# Editing a Minibinder Against a Macro Domain

Our target was a macro domain-containing protein from a Poribacteria bacterium.

Target sequence: MEMVEVRQGSITDVECDVAVVNLFRGVKHPGGATGAMDRAMNGAITRAIADFDGELGECLVLDGQGSVKAKKVLVVGLGSSASFGYEEVEKAAYAAAKEGLKHGRTIATIIHGAGIGGLDPVEAAKRVASGSKKAFEEAGASDAKLLIVEFNPEKAKAVEEALKGG

Starting binder: NKKYYKVDVNSEEYKEFIKAYFEYEKTGDEDKFIKLIKKHGWEEYLRYVVYDDEAFYDYIMEKIKKQ

Structure prediction before any mutation:
Amino acid sequence: MEMVEVRQGSITDVECDVAVVNLFRGVKHPGGATGAMDRAMNGAITRAIADFDGELGECLVLDGQGSVKAKKVLVVGLGSSASFGYEEVEKAAYAAAKEGLKHGRTIATIIHGAGIGGLDPVEAAKRVASGSKKAFEEAGASDAKLLIVEFNPEKAKAVEEALKGG
Amino acid sequence: NKKYYKVDVNSEEYKEFIKAYFEYEKTGDEDKFIKLIKKHGWEEYLRYVVYDDEAFYDYIMEKIKKQ
């Protein structure tokens, strides 16, 4: 099995040690994949983020508690939406992977910035893979797996094709 | 940019939609967000952005019908 795999589906339904979603600074009404995860967890993310600032690379880890397929859910901060770009995607992915490795070796993630963040899904996914691989390499976690999960089948196909050929 | 989707994520109109969506996520001002979607015809942008949150998309579309 390759270190990085693309899967079409809902982040709420992926069996993994850690499922990564995100928030921009100041978001209190999560939407998109984070909103879907929050609803699957009966509002657990919304309740937990009262003290979460959403600073770039800030992590909040929640127990999945059987409500989702992931054992843990990790919310990573993306920082300010006004200054958000592909470098921030890479930094957030790095931080999420580094924190995620404390909780397991199979880490599923959405593509930071590919929806609400307004970035191109293919380029954002390349940065997610790059940042996550850096964290895995630094930790010596050669058995770690990154599952890039995208619910939109058109986005998922494009990302999978791009990550195969580069 | 290559076109992988129906939505051009580099267009200025899409960028304006993203600003409005993000303002909604910060403020919770649903009425303002719905009015902007209806005024500008941003239904496809919303669907593209929240494709993985069909309940929210359906909820907003129903609210638009009532306005």

Every structure and change in binding here came from computation, not experiment.

## 1. V9I

We began with V9I, in a binder loop where Val9 grazed the target's Gly118. Predicted binding hardly moved, so the starting design remained our baseline, the best so far. Isoleucine reached target Asp120, apparently to little benefit.

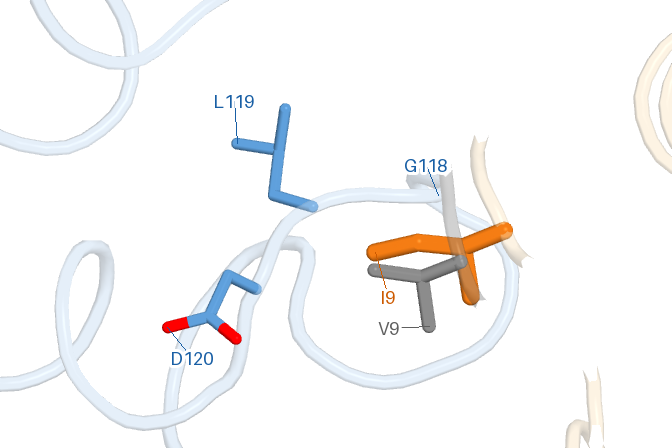
V9I near Gly118 and Asp120, with the old side chain gray, the new one orange and target residues blue. Here and below, any dashes link polar atoms that lie close in one sampled model; only those that persist from model to model count as bonds in the text.

## 2. Y51E

Next came Y51E, at a loop tyrosine resting on target Phe151, Asn152 and Pro153. The modelled interface improved, and this became the baseline. Glu51 hydrogen-bonded to target Asn152 and formed a salt bridge with Lys155, which also gained a hydrogen bond from binder Tyr48. Those bonds probably outweighed repulsion from the target's nearby Glu150.

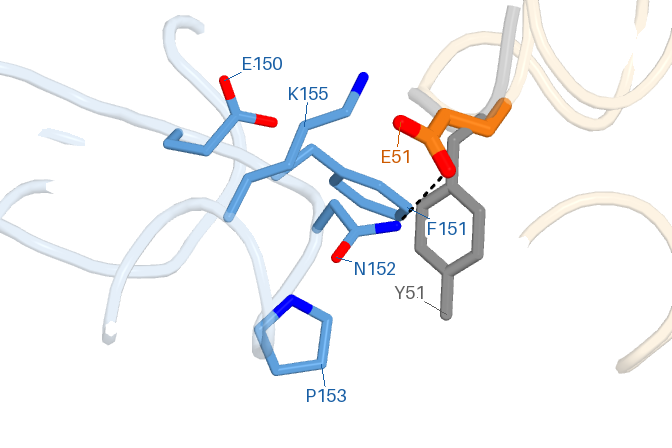
Y51E beside target Glu150, Asn152 and Lys155.

## 3. E25K, E51R, A55E

E25K reversed a first-helix charge at the target's Val27–Gly31 loop, E51R reversed the partner of target Lys155, and A55E replaced a fourth-helix alanine against target Arg39. The predicted loss was large, with no reliable placement of the binder. Arginine may have repelled Lys155, but we couldn't separate the edits.

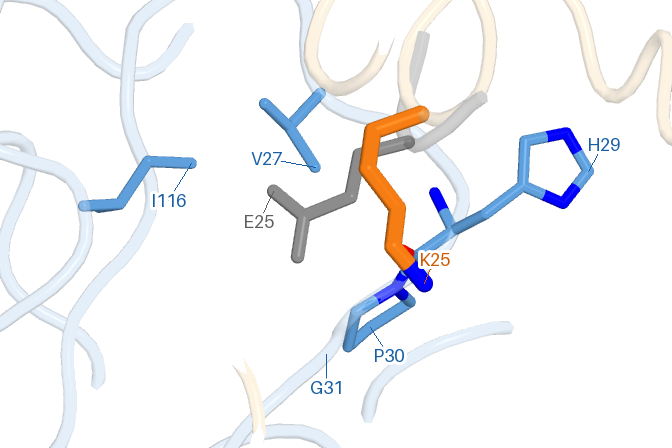
E25K beside target Val27, His29 and Gly31.

## 4. I18E, D53E

I18E put a charge where the first helix met target Ile116, while D53E lengthened a loop aspartate that touched target Ala36 and paired with Arg39. The modelled interface deteriorated sharply. The binder shifted, neither glutamate held a contact, and its Glu51 lost the salt bridge. Either edit could have dislodged it.

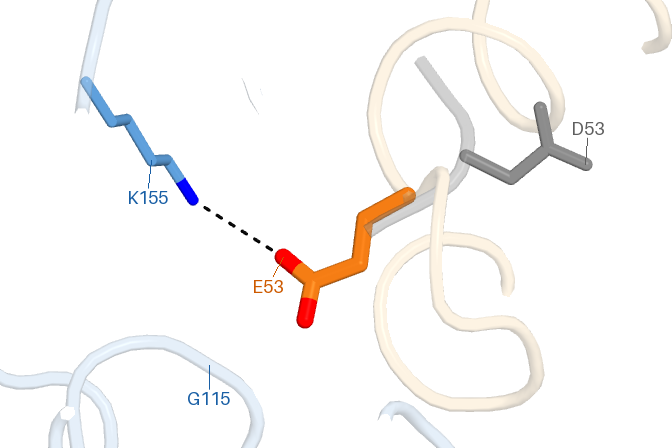
D53E with target Gly115 and Lys155, the old binder overlaid on the new pose.

## 5. G28D

G28D gave a side chain to a loop glycine that brushed target His29. This brought a predicted loss, although aspartate now lay against His29. The contacts didn't explain it; perhaps the binder's loop needed glycine's backbone freedom.

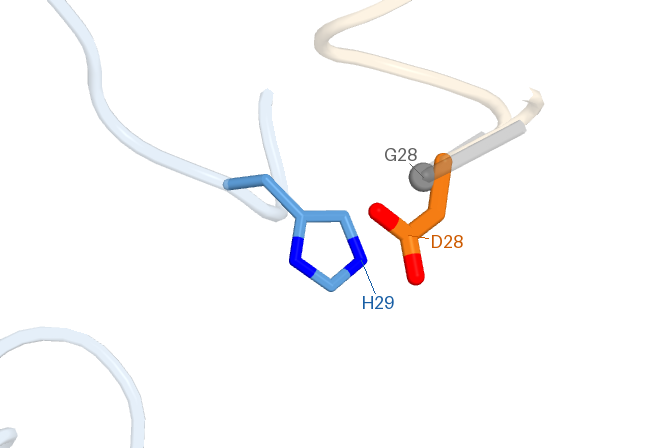
G28D beside target His29.

## 6. T27V, G28E

This step paired T27V, in the first helix, with G28E next door; both old residues skimmed target His29. Again the modelled interface deteriorated. Glu28 hydrogen-bonded to His29, but Val27 found no lasting partner, and binder Tyr48 lost its bond to target Lys155. Removing glycine may have been the common cost.

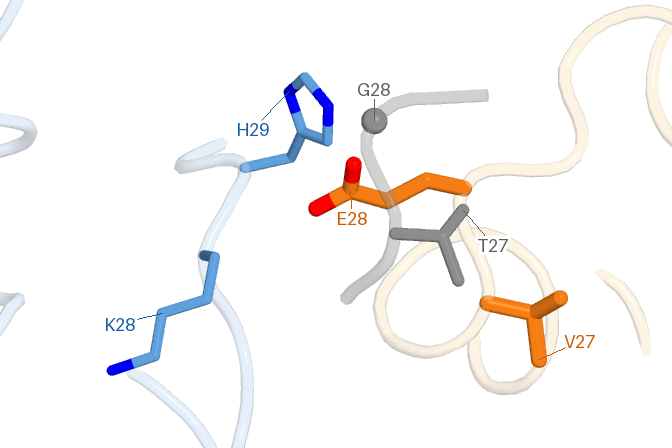
G28E and T27V near target Lys28 and His29.

## 7. E51L, A55W, F56Y

E51L removed the carboxylate bonded to target Asn152 and Lys155. In the fourth helix, A55W and F56Y enlarged residues that respectively leaned on and grazed target Arg39. A large predicted loss followed. Leucine kept the packing without the polar bonds, and the aromatics found no new partners. I suspect those missing bonds, though added bulk could have contributed.

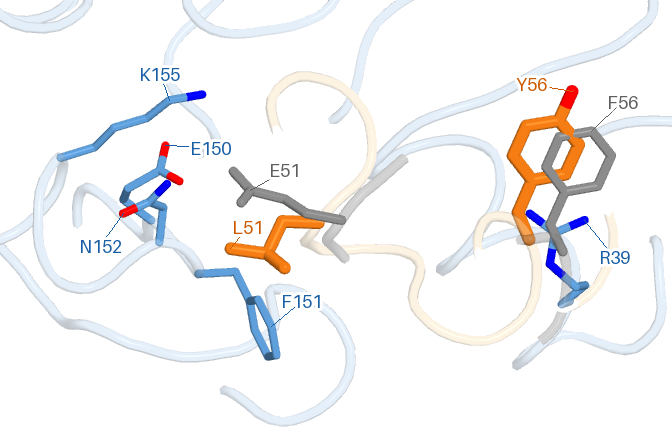
E51L and F56Y with target Arg39, Asn152 and Lys155.

## 8. Y5R, Y14E, D53S

Y5R changed a loop tyrosine skirting target Asn152 and Glu154, Y14E a first-helix tyrosine skirting Gly115 and Ile116, and D53S the partner of target Arg39. Together they gave a predicted loss. Arg5 and Glu14 held no contacts, and serine made no salt bridge. The binder moved, gaining hydrogen bonds to the target's backbone but losing those to Asn152 and Lys155, apparently a poor trade.

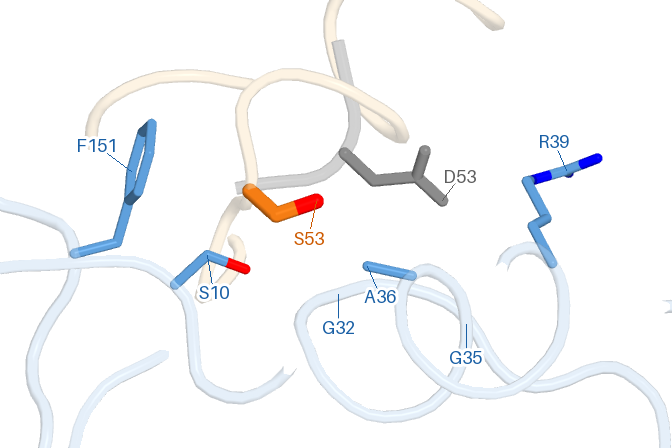
D53S near target Ser10, Ala36 and Arg39.

## 9. E51Q

E51Q kept the shape of the glutamate facing target Asn152 and Lys155 but removed its charge. The modelled interface deteriorated. Glutamine retained the hydrogen bond to Asn152 without the salt bridge, suggesting that the charge itself mattered.

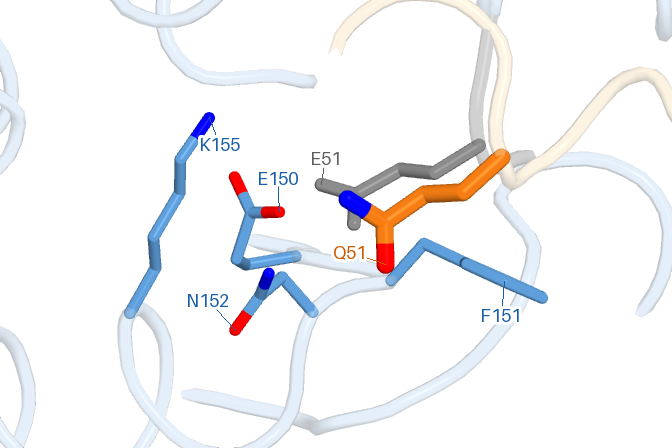
E51Q beside target Asn152 and Lys155.

## 10. D53E

Now D53E came alone, adding one methylene to the aspartate at target Ala36 and Arg39. The predicted loss was severe, leaving no trustworthy pose. Since the charge was unchanged, this site probably required aspartate's shorter reach. This edit alone could have accounted for step 4.

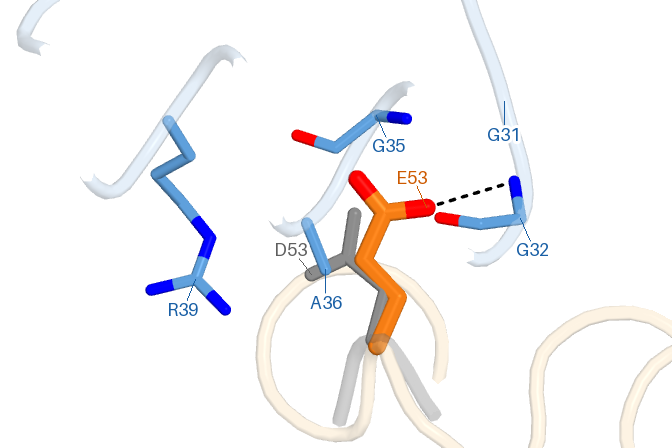
D53E near target Gly32, Ala36 and Arg39.

## 11. K26E, E51Y

K26E changed a first-helix lysine lying loosely along target Arg25 through His29, and E51Y returned the partner of target Lys155 to tyrosine. We saw a predicted loss. Glu26 stayed peripheral, while the polar bonds gained in step 2 disappeared, which likely explained the decline.

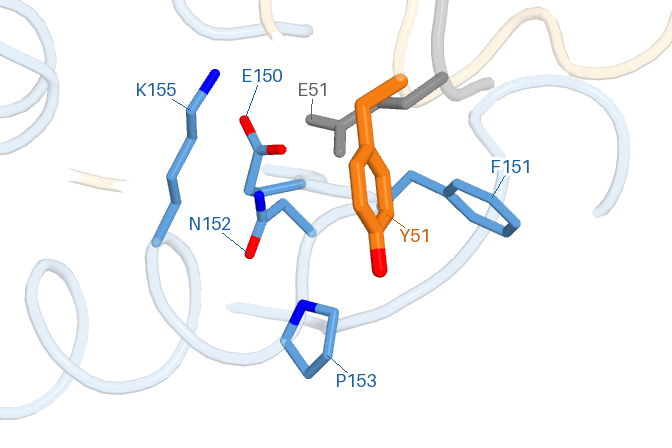
E51Y beside target Phe151, Pro153 and Lys155.

## 12. Y4I, Y48F, D53W

Y4I altered a loop residue then lacking a steady partner. Y48F removed the hydroxyl from a third-helix tyrosine bonded to target Lys155, and D53W replaced the aspartate at target Arg39. The modelled interface deteriorated badly, and no convincing pose emerged. Given step 10, bulky tryptophan was a plausible culprit, though untested alone.

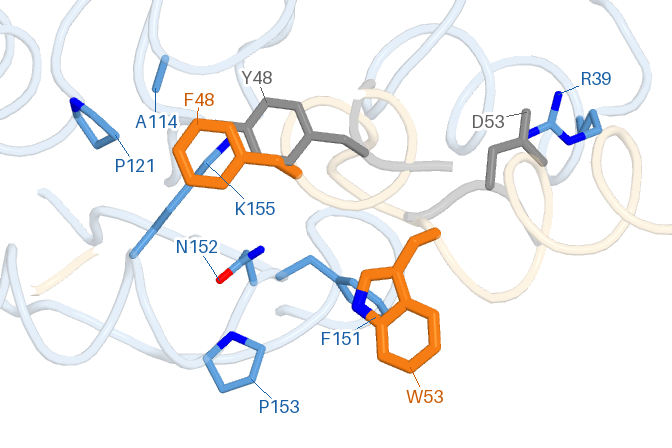
Y48F and D53W with target Arg39, Phe151 and Lys155.

## 13. E25W, D52L

E25W replaced a residue hydrogen-bonded to the target's backbone at Lys28, His29 and Gly31. D52L replaced a loop aspartate nestled against target Gly32 and Phe151 and bonded to Ala33's backbone. The result was a large predicted loss, without a dependable pose. Larger hydrophobic groups probably suited one or both polar sites poorly.

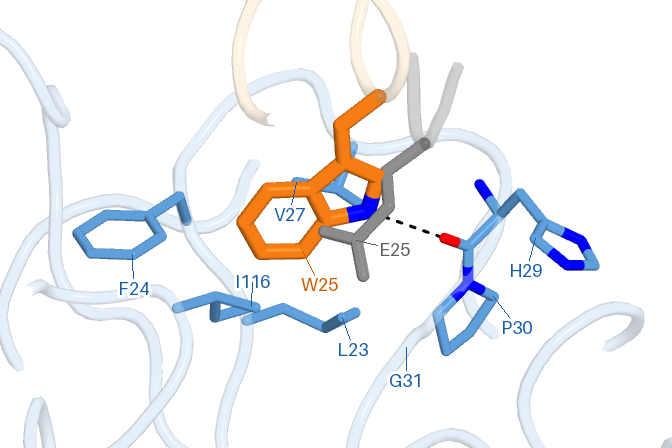
E25W beside target Val27, His29 and Gly31.

## 14. F22I, K26I

In the first helix, F22I trimmed a ring touching target Phe24, Ser81 and Ile116, and K26I replaced the lysine brushing Arg25 through His29. A predicted gain made this the new baseline. Ile22 kept the same partners, Ile26 settled onto target Gly26 and Val27, and binder Glu25 picked up target Pro30. Snugger nonpolar packing seemed the likely reason, with credit going to the pair.

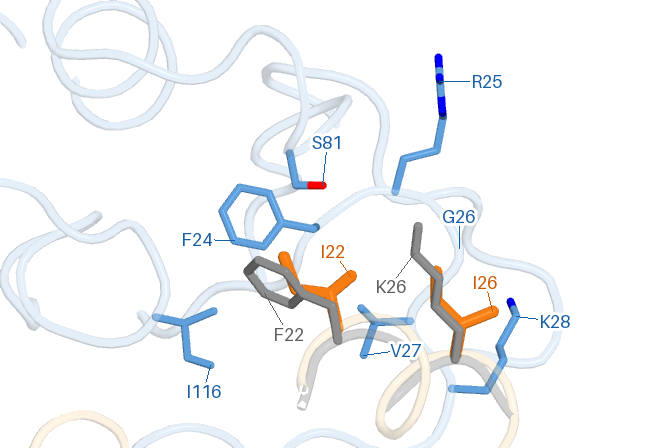
K26I and F22I with target Phe24, Gly26, Val27 and Ile116.

## 15. Y4F

Y4F took the hydroxyl from Tyr4, which now lay against target Glu154 and Lys155. Predicted binding stayed about level, and the baseline stood. The ring moved to target Pro121, Lys155 and Ala158, seemingly an even exchange.

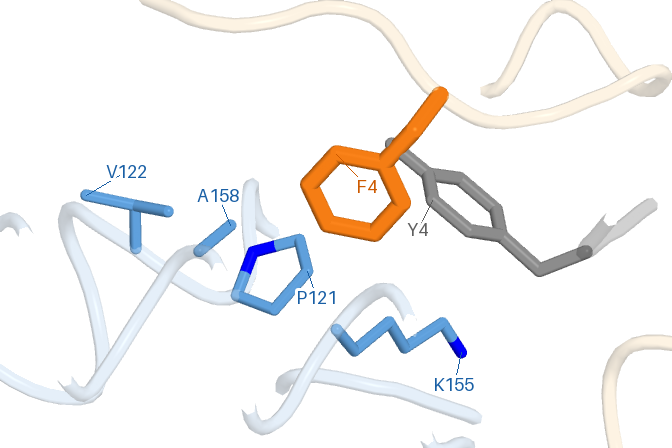
Y4F near target Pro121, Lys155 and Ala158, the old binder overlaid on the new pose.

## 16. K3I, E25Q

K3I replaced a loop lysine touching target Glu154, and E25Q neutralized the glutamate on the target's Val27–Gly31 loop. With neither a predicted gain nor a loss, we kept the baseline. Ile3 lost contact, but Gln25 preserved the bonds to the target's backbone, suggesting that hydrogen bonding mattered more there than charge.

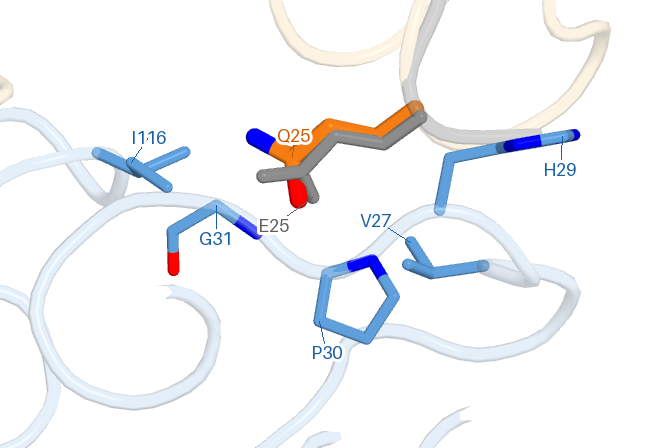
E25Q beside target Val27, His29 and Gly31.

## 17. Y4F, I18L, Y21L

Y4F returned at the tyrosine touching target Glu154 and Lys155, joined by I18L and Y21L at first-helix positions against target Ile116. The modelled interface improved greatly, and all three edits entered the baseline. Both leucines stayed on Ile116, while Phe4 now met target Phe151, Asn152 and Pro153.

Remember that Y4F alone had changed little, so one or both leucines presumably mattered, perhaps by fitting Ile116 better. The contacts didn't settle this: binder Tyr14 actually lost a hydrogen bond to target Gly115, and binder Val49 left Ile116.

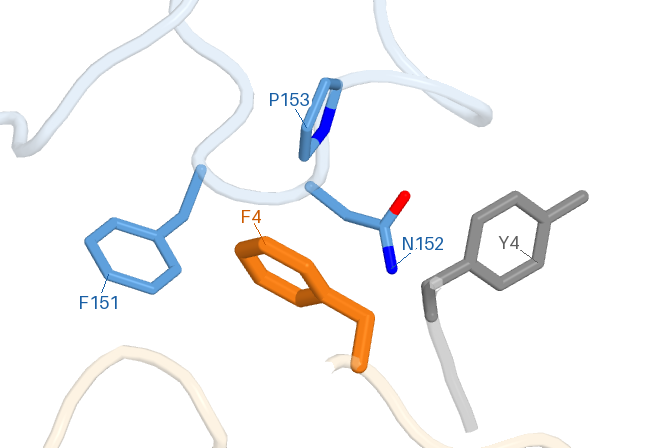
Y4F near target Phe151, Asn152 and Pro153, the old binder overlaid on the new pose.

## 18. F4S, Y14L, L18Y

F4S removed the ring on target Phe151 through Pro153, Y14L replaced a tyrosine grazing Gly115, and L18Y enlarged a leucine on Ile116. This step produced a predicted loss. Ser4 hydrogen-bonded to target Glu154, Tyr18 reached target Gly118, and Leu14 held no contact. These changes probably couldn't repay the lost ring packing, binder Lys6's broken salt bridge with Glu154, and binder Tyr48's lost hydrogen bond.

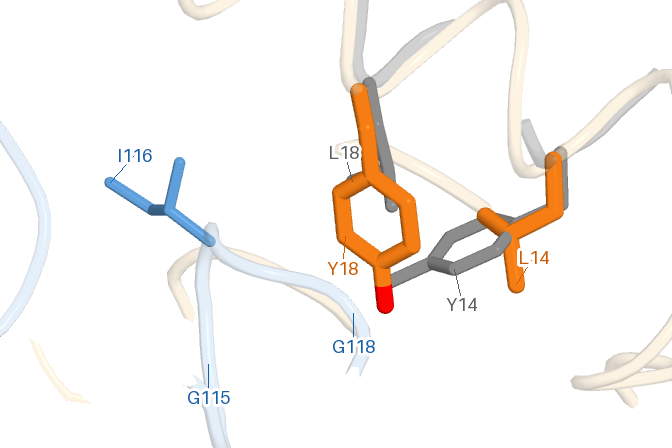
L18Y and Y14L near target Gly115, Ile116 and Gly118.

## What the predictions favored

The best design came from step 17, carrying Y4F, I18L, Y21L, F22I, K26I and Y51E for a large predicted gain over the start.

Final binder: NKKFYKVDVNSEEYKEFLKALIEYEITGDEDKFIKLIKKHGWEEYLRYVVEDDEAFYDYIMEKIKKQ

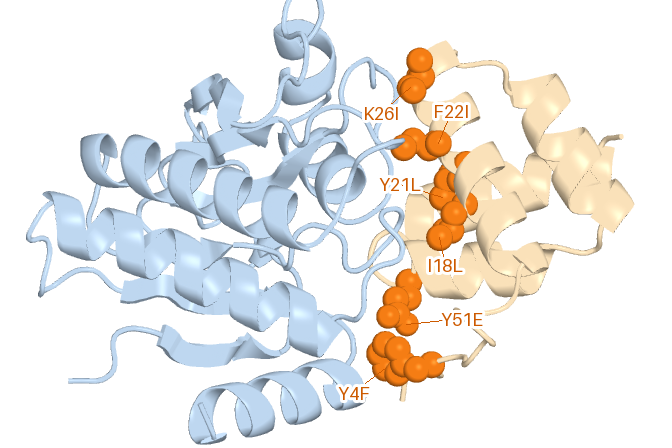
The final complex, with the target pale blue, the binder pale orange and the changed side chains as orange spheres.

So what did this target want? The predictions favored aliphatic side chains at binder positions 18, 21 and 22 around target Ile116, and at 26 against target Val27. In that setting, binder Phe4 covered target Phe151 through Pro153.

Polar preferences looked precise. Binder position 25 accepted glutamate or glutamine against the target's backbone. Position 51 favored glutamate, joining binder Tyr48 at target Lys155, while short aspartates at 52 and 53 engaged target Ala33 and Arg39.

The predictions argued against lengthening binder Asp53, neutralizing Glu51 or replacing Gly28 with an acidic residue. Less certainly, because those edits came in groups, they also discouraged positive charge at 25 and 51, and large hydrophobic side chains at 25, 52 and 53.